Mutating a minibinder against a putative DNA invertase

Target, the putative DNA-invertase from lambdoid prophage Rac, from Georgenia (possibly one domain): MTRLGYVRVDRLGDDDSDQHEALRRAGVRRANIFTDTASSTTTASSRPGWRLLLEELRPGDTVVVSRLSTLGGDPTDVALTLGALELMGASVRAVHEGLDTGERPGPTLEALAVMLAPSPPTLKPSAA

Starting binder, 75 residues: MDVDERRFRALKRRFFNGDLSNLEAAFVLLAMGYALREFKRLNPDNTELAREMERVLEEAYRRLKERYEREAARR

Computed backbone of the complex, before any changes:
Amino acid sequence: MTRLGYVRVDRLGDDDSDQHEALRRAGVRRANIFTDTASSTTTASSRPGWRLLLEELRPGDTVVVSRLSTLGGDPTDVALTLGALELMGASVRAVHEGLDTGERPGPTLEALAVMLAPSPPTLKPSAA
Amino acid sequence: MDVDERRFRALKRRFFNGDLSNLEAAFVLLAMGYALREFKRLNPDNTELAREMERVLEEAYRRLKERYEREAARR
Repeated sequence: MTRLGYVRVDRLGDDDSDQHEALRRAGVRRANIFTDTASSTTTASSRPGWRLLLEELRPGDTVVVSRLSTLGGDPTDVALTLGALELMGASVRAVHEGLDTGERPGPTLEALAVMLAPSPPTLKPSAA
Repeated sequence: MDVDERRFRALKRRFFNGDLSNLEAAFVLLAMGYALREFKRLNPDNTELAREMERVLEEAYRRLKERYEREAARR
């Protein structure tokens, strides 16, 4: 059972220290961290580092990210990514949200719903 | 169609600009995946039903992902 970490930055050289610190505190070894330089709006399946992570992933492993939003280009993509990981037998930890789908998947569904519902559709109706 | 269904559909429409129909489907599939994991834990002897449920879920997931990516490409 291995902890695999995933980090995404918009551009090469962007500050990723917060993500790496979160992963380090969660016990992810540096050698098990996969990284992408890709826009936050790209789908997870289009990210080459994410694809490499999936190739290493085994049932019983844990995927660790700093935030749930790291897992996809929009909330739908995040939910699809979580579903794919579940079908592969992997757990997900989102450090800043304090979530672990392997322990209590209900809180993950609740947090994702809160992330979408309290995101003010009236405050950011188009782009945000 | 009763009043509760009409109100539910109206709420879905308000989230439409956020691509909510794909999002709601994705939530349902995610919840079904978690339920399948719990079913397997509670029914370790019923591997045939678990595999059948898994096939159905994987196909539904694949179709939803294709729809989502087609719609995302059009934007």

The site was largely helical, with exposed leucines bordered by polar residues. Binder helix 2 lay against target Leu82, Glu86, Leu109 and Leu112, while helix 3 covered target Asp74, Leu80 and Leu87. All structures were computed, and each effect on binding was judged from a model's assessment of the interface, not measured.

Round 1. Ala26→Gly and Arg37→Val were predicted to weaken binding greatly. In helix 2, Ala26 had touched target Leu80, while Arg37 had formed a salt bridge with target Glu86 and a hydrogen bond to the target's Thr101 backbone. Valine can make neither bond, and glycine may have loosened the helix. The variant could not be placed reliably, and the starting design remained the incumbent.

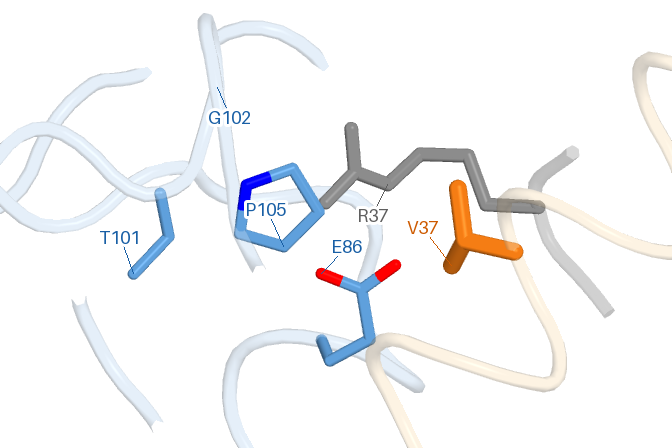
Arg37→Val, laid onto the earlier pose near target Glu86 and Thr101, with the old side chain gray, the new orange and target residues blue. The close-ups each come from a single predicted structure, whose polar contacts are dashed; some don't hold up in repeat predictions, and the text doesn't count them.

Round 2. Tyr34→Lys with Glu69→Thr ranked worse and was dropped. Tyr34 in helix 2 had contacted target Glu86, Thr101, Pro105 and Leu109; lysine kept only Glu86, adding a salt bridge. In helix 3, Thr69 lost the hydrogen bond to target Ser45. The new charge pair apparently could not offset these losses.

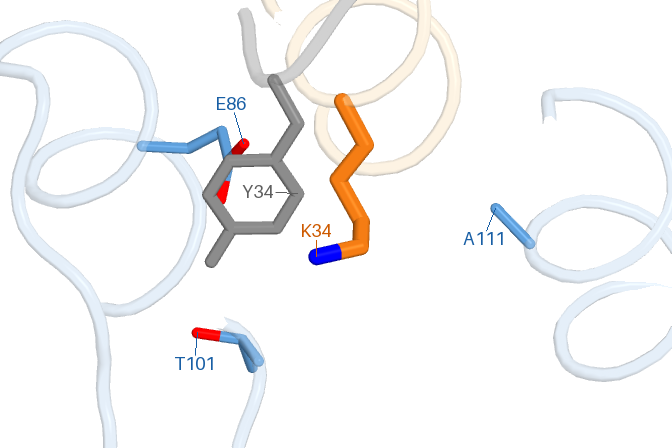
Tyr34→Lys near target Glu86 and Thr101, with the old binder laid onto the new pose.

Round 3. Asp45→Glu and Glu69→Met improved predicted binding, and both entered the incumbent. Binder loop position 45 had no steady target contact before or after. Met69 gave up the hydrogen bond to target Ser45 and only grazed that residue and target Thr43. The contacts did not explain the gain.

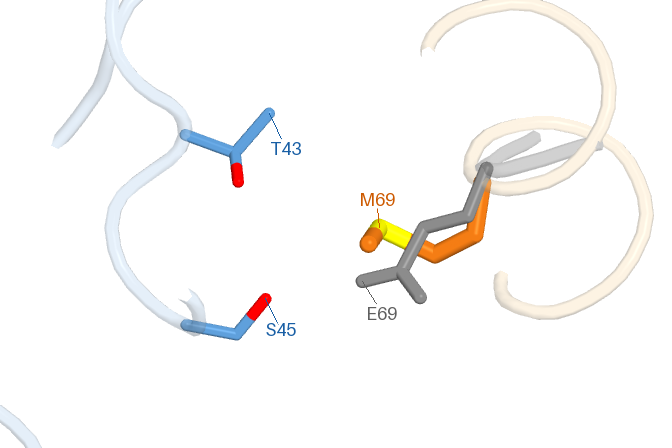
Glu69→Met beside target Thr43 and Ser45.

Round 4. Phe27→Glu and Glu38→Asn were expected to reduce affinity sharply and were discarded. In helix 2, Phe27 had rested on target Leu112 and Ala113, whereas Glu38 had only brushed target Pro105. No dependable pose emerged, plausibly because a carboxylate is costly to bury against nonpolar residues.

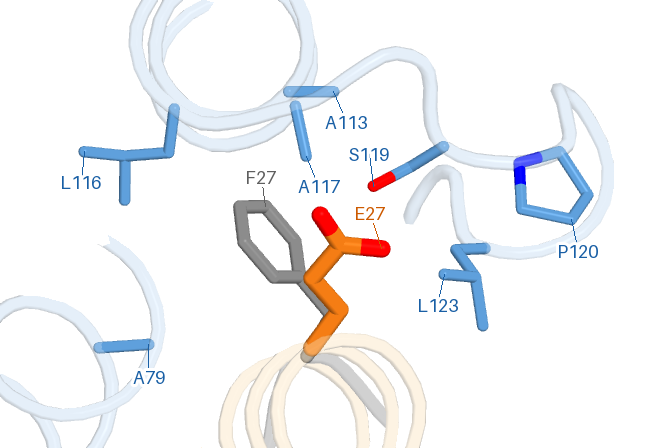
Phe27→Glu, overlaid on the earlier pose near target Ala113 and Leu116.

Round 5. The variant with Tyr34→Thr and Arg37→Leu ranked far worse and was set aside. Its placement was uncertain, but threonine was probably too short to reach target Pro105, Leu109 and Leu112 as the ring had. Leucine offered no charge to pair with target Glu86.

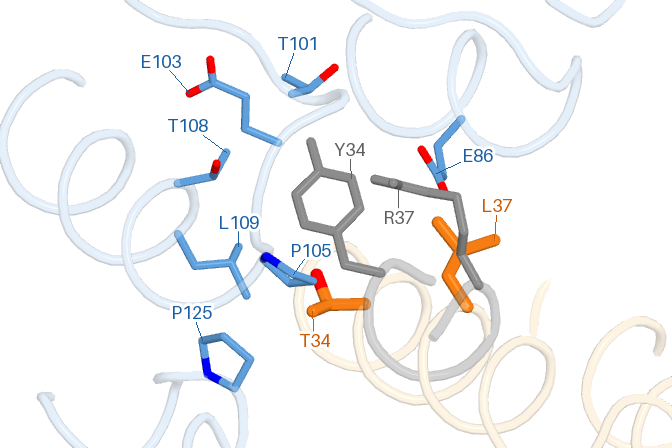
Tyr34→Thr and Arg37→Leu, overlaid on the earlier pose near target Glu86, Pro105 and Leu109.

Round 6. With Arg37→Leu and Tyr68→Phe, predicted binding was greatly reduced, and the incumbent stood. Tyr68 in helix 3 had nestled among target Thr43, Thr76, Asp77 and Leu80, hydrogen-bonding to target Asp74. Removing both its hydroxyl and the arginine may have released opposite ends of the interface, leaving no trustworthy pose.

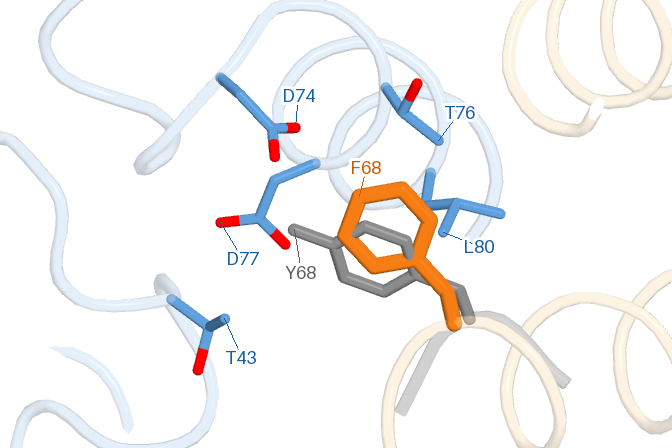
Tyr68→Phe, overlaid on the earlier pose near target Asp74 and Leu80.

Round 7. Ala31→Val with Tyr68→Glu was predicted to bind far worse and was not kept. Ala31 in helix 2 had sat against target Leu109, where valine might crowd. Glutamate replaced an aromatic ring with negative charge near target Asp74 and Asp77, suggesting repulsion, though the complex was too uncertain to show it.

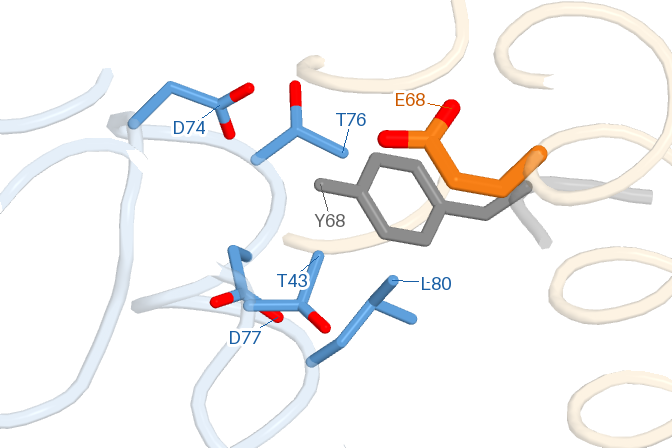
Tyr68→Glu beside target Asp74, Asp77 and Leu80.

Round 8. Leu29→Phe and Tyr34→Phe were predicted to strengthen binding and were carried forward. In helix 2, Leu29 had lacked a steady contact, but Phe29 reached target Gly83, whose lack of a side chain leaves room for a ring. Phe34 retained tyrosine's partners and added target Thr108, suggesting the hydroxyl was dispensable. Binder Arg14 and Glu24 also met target Thr122. Either mutation could have supplied the gain.

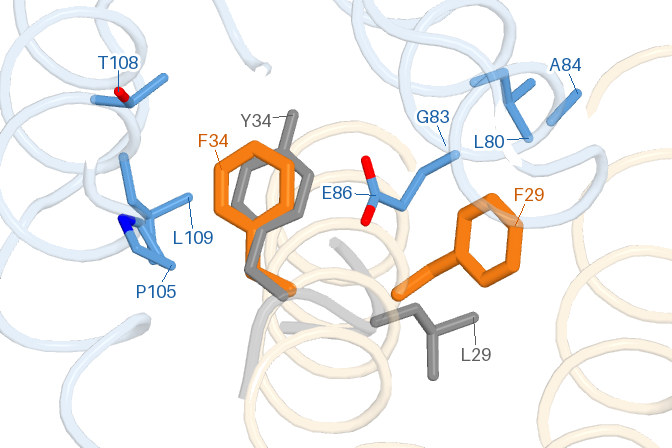
Tyr34→Phe and Leu29→Phe with target Gly83, Pro105, Thr108 and Leu109.

Round 9. Phe27→Val and Arg37→Tyr ranked far worse, leaving the incumbent unchanged. Phe27 had by then covered a patch including target Ala79, Leu109, Leu112 and Leu116. Valine probably underfilled it, and tyrosine could not replace the salt bridge to target Glu86. The binder's position was unresolved.

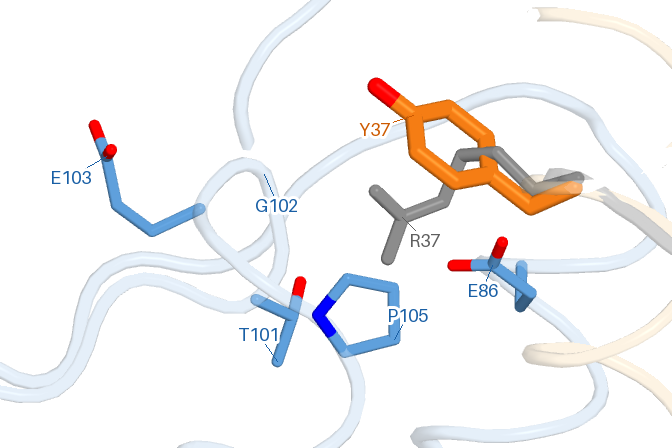
Arg37→Tyr, overlaid on the earlier pose near target Glu86 and Thr101.

Round 10. Leu30→Ile and Leu57→Asp were expected to reduce affinity greatly, and neither was retained. Leu30 in helix 2 had lain against target Leu82 and Leu109, and Leu57 in helix 3 against target Leu87. Branching nearer the backbone, or charge beside a leucine, may have disrupted packing; no reliable structure distinguished the two.

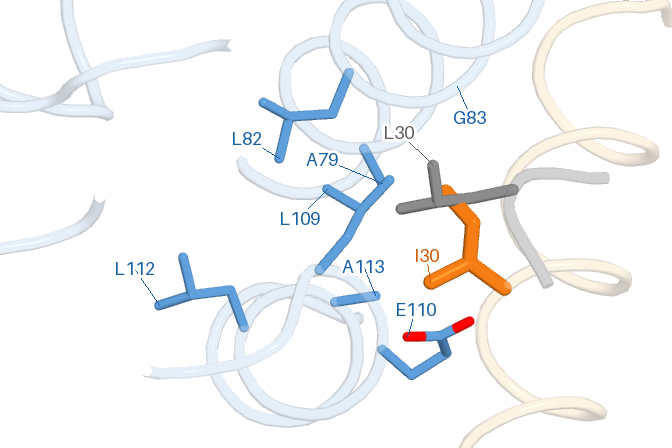
Leu30→Ile near target Leu82 and Leu109.

Round 11. After Leu23→Phe and Gly33→Asp, predicted binding was much reduced, so the incumbent stayed. In helix 2, Leu23 had touched target Pro75, Thr76 and Ala117, and Gly33 had skimmed target Glu86. The docking was uncertain, but the ring may have been too bulky, and aspartate may have repelled that glutamate.

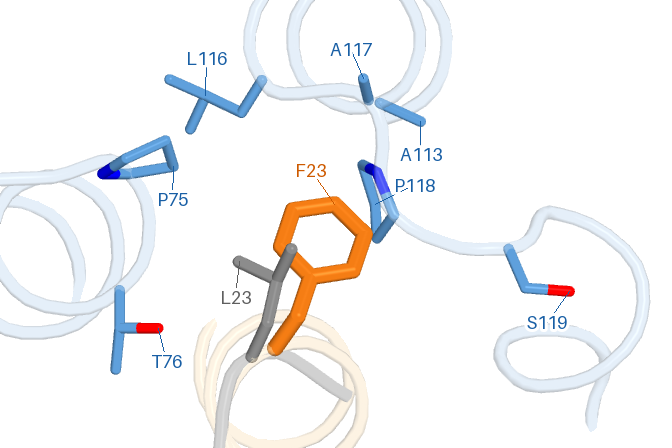
Leu23→Phe, overlaid on the earlier pose near target Pro75, Thr76 and Ala117.

Round 12. Leu30→Gln with Glu58→Gln was predicted to bind much worse and was dropped. No convincing complex formed. An amide at binder position 30 would probably lack hydrogen-bond partners against target Leu82 and Leu109, although altering Glu58 in helix 3, which had touched target Leu87, could also have contributed.

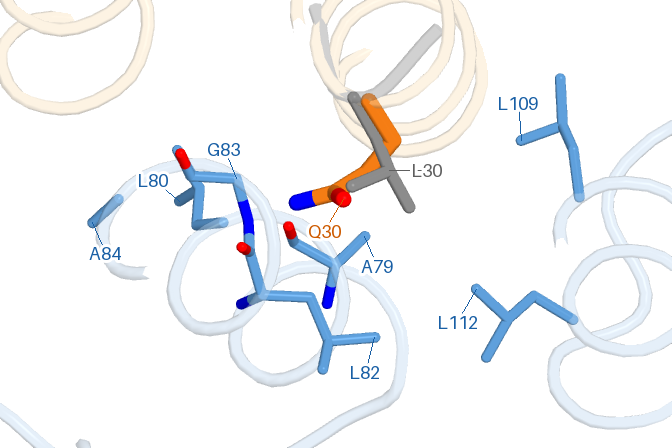
Leu30→Gln, overlaid on the earlier pose near target Leu82 and Leu109.

Round 13. Leu20→Glu and Leu57→Ala were expected to enhance affinity and gave the new incumbent. Binder loop residue Leu20 had only grazed target Thr122; glutamate made no steady contact and perhaps suited the solvent better. Ala57 still touched target Leu87, which binder Phe29 now also reached, possibly using the freed space. The backbone of binder Leu23 gained a hydrogen bond to target Thr76.

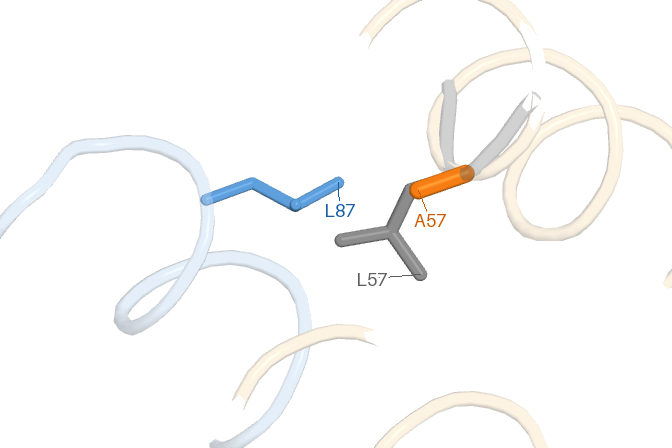
Leu57→Ala beside target Leu87.

Round 14. Arg37→Glu and Glu58→Asp were predicted to weaken binding severely and were rejected. Binder Glu58 had only light contact with target Leu87 by then. Charge reversal opposite target Glu86 therefore seemed the likelier cause, though no dependable pose was available.

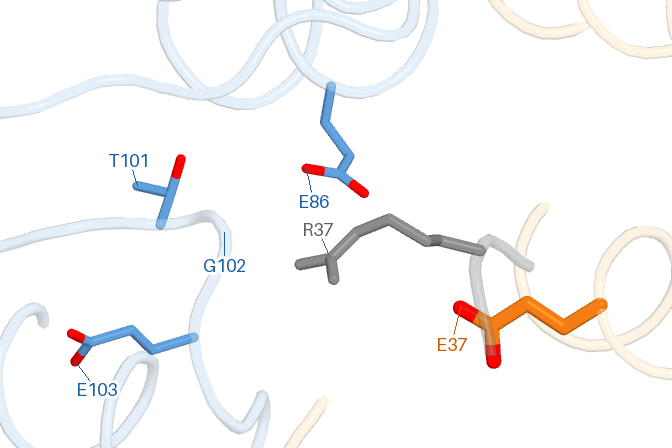
Arg37→Glu, overlaid on the earlier pose near target Glu86 and Thr101.

Round 15. Ala26→Leu with Phe29→Ser ranked far worse, and the incumbent held. Binder Ala26 had lightly touched target Thr76, Ala79 and Leu80, perhaps with little room for leucine. Serine was unlikely to span target Leu80, Gly83 and Leu87 as the ring had. The variant's orientation remained unclear.

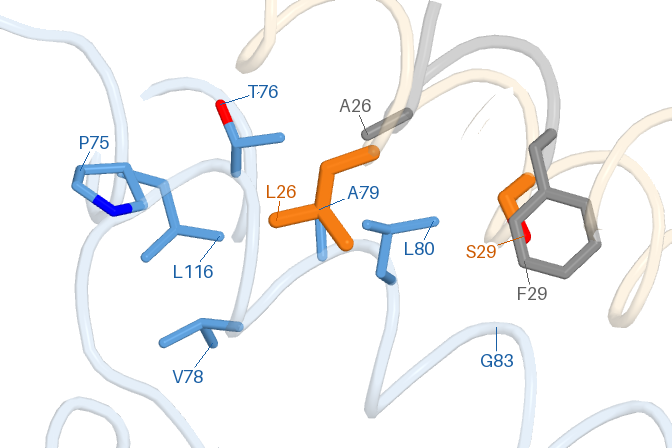
Phe29→Ser and Ala26→Leu, overlaid on the earlier pose near target Ala79, Leu80 and Gly83.

Round 16. Glu38→Gln and Leu64→Arg greatly reduced predicted binding and were discarded. Binder Glu38 had leaned on target Pro105, and Leu64 in helix 3 on target Leu80. The variant had no reliable placement; a long, charged arginine against that leucine seemed more disruptive than the similarly sized glutamine.

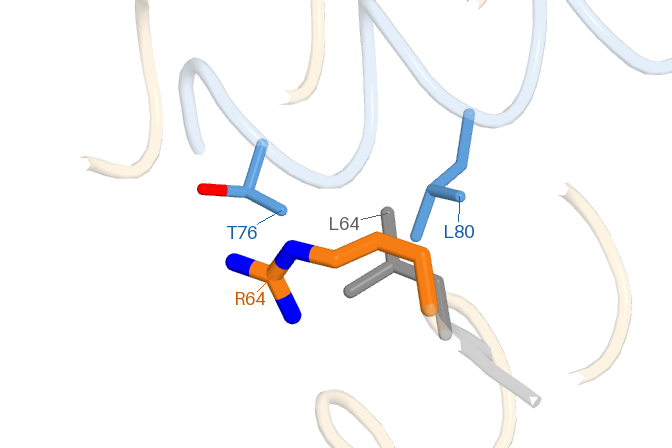
Leu64→Arg beside target Thr76 and Leu80.

The best design came from round 13 and ranked far better than the start, with a confidently predicted interface. It carried Leu20→Glu, Leu29→Phe, Tyr34→Phe, Asp45→Glu, Leu57→Ala and Glu69→Met.

Final binder: MDVDERRFRALKRRFFNGDESNLEAAFVFLAMGFALREFKRLNPENTELAREMERVAEEAYRRLKERYMREAARR

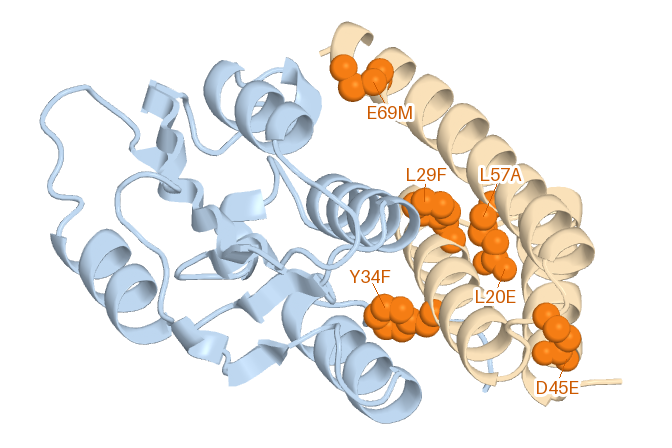
The final complex, with the target pale blue, the binder pale orange and side chains that differ from the start as orange spheres.

The predictions favored a hydrophobic binder face: Phe27, Leu30 and Phe34 over the target patch around Leu109 and Leu112, and Phe29, Tyr61 and Leu64 around target Leu80. Hydrogen-bond donors flanked it, with binder Arg37 pairing with target Glu86 and binder Tyr68 with target Asp74. Small side chains occupied binder positions 26, 31, 33 and 57.

The predictions disfavored replacing binder Arg37, shrinking the aromatic residues, enlarging binder positions 26, 31 or 33, and placing acids opposite target acids or polar groups against target leucines. Because mutations came in pairs, each single-position preference remained an inference.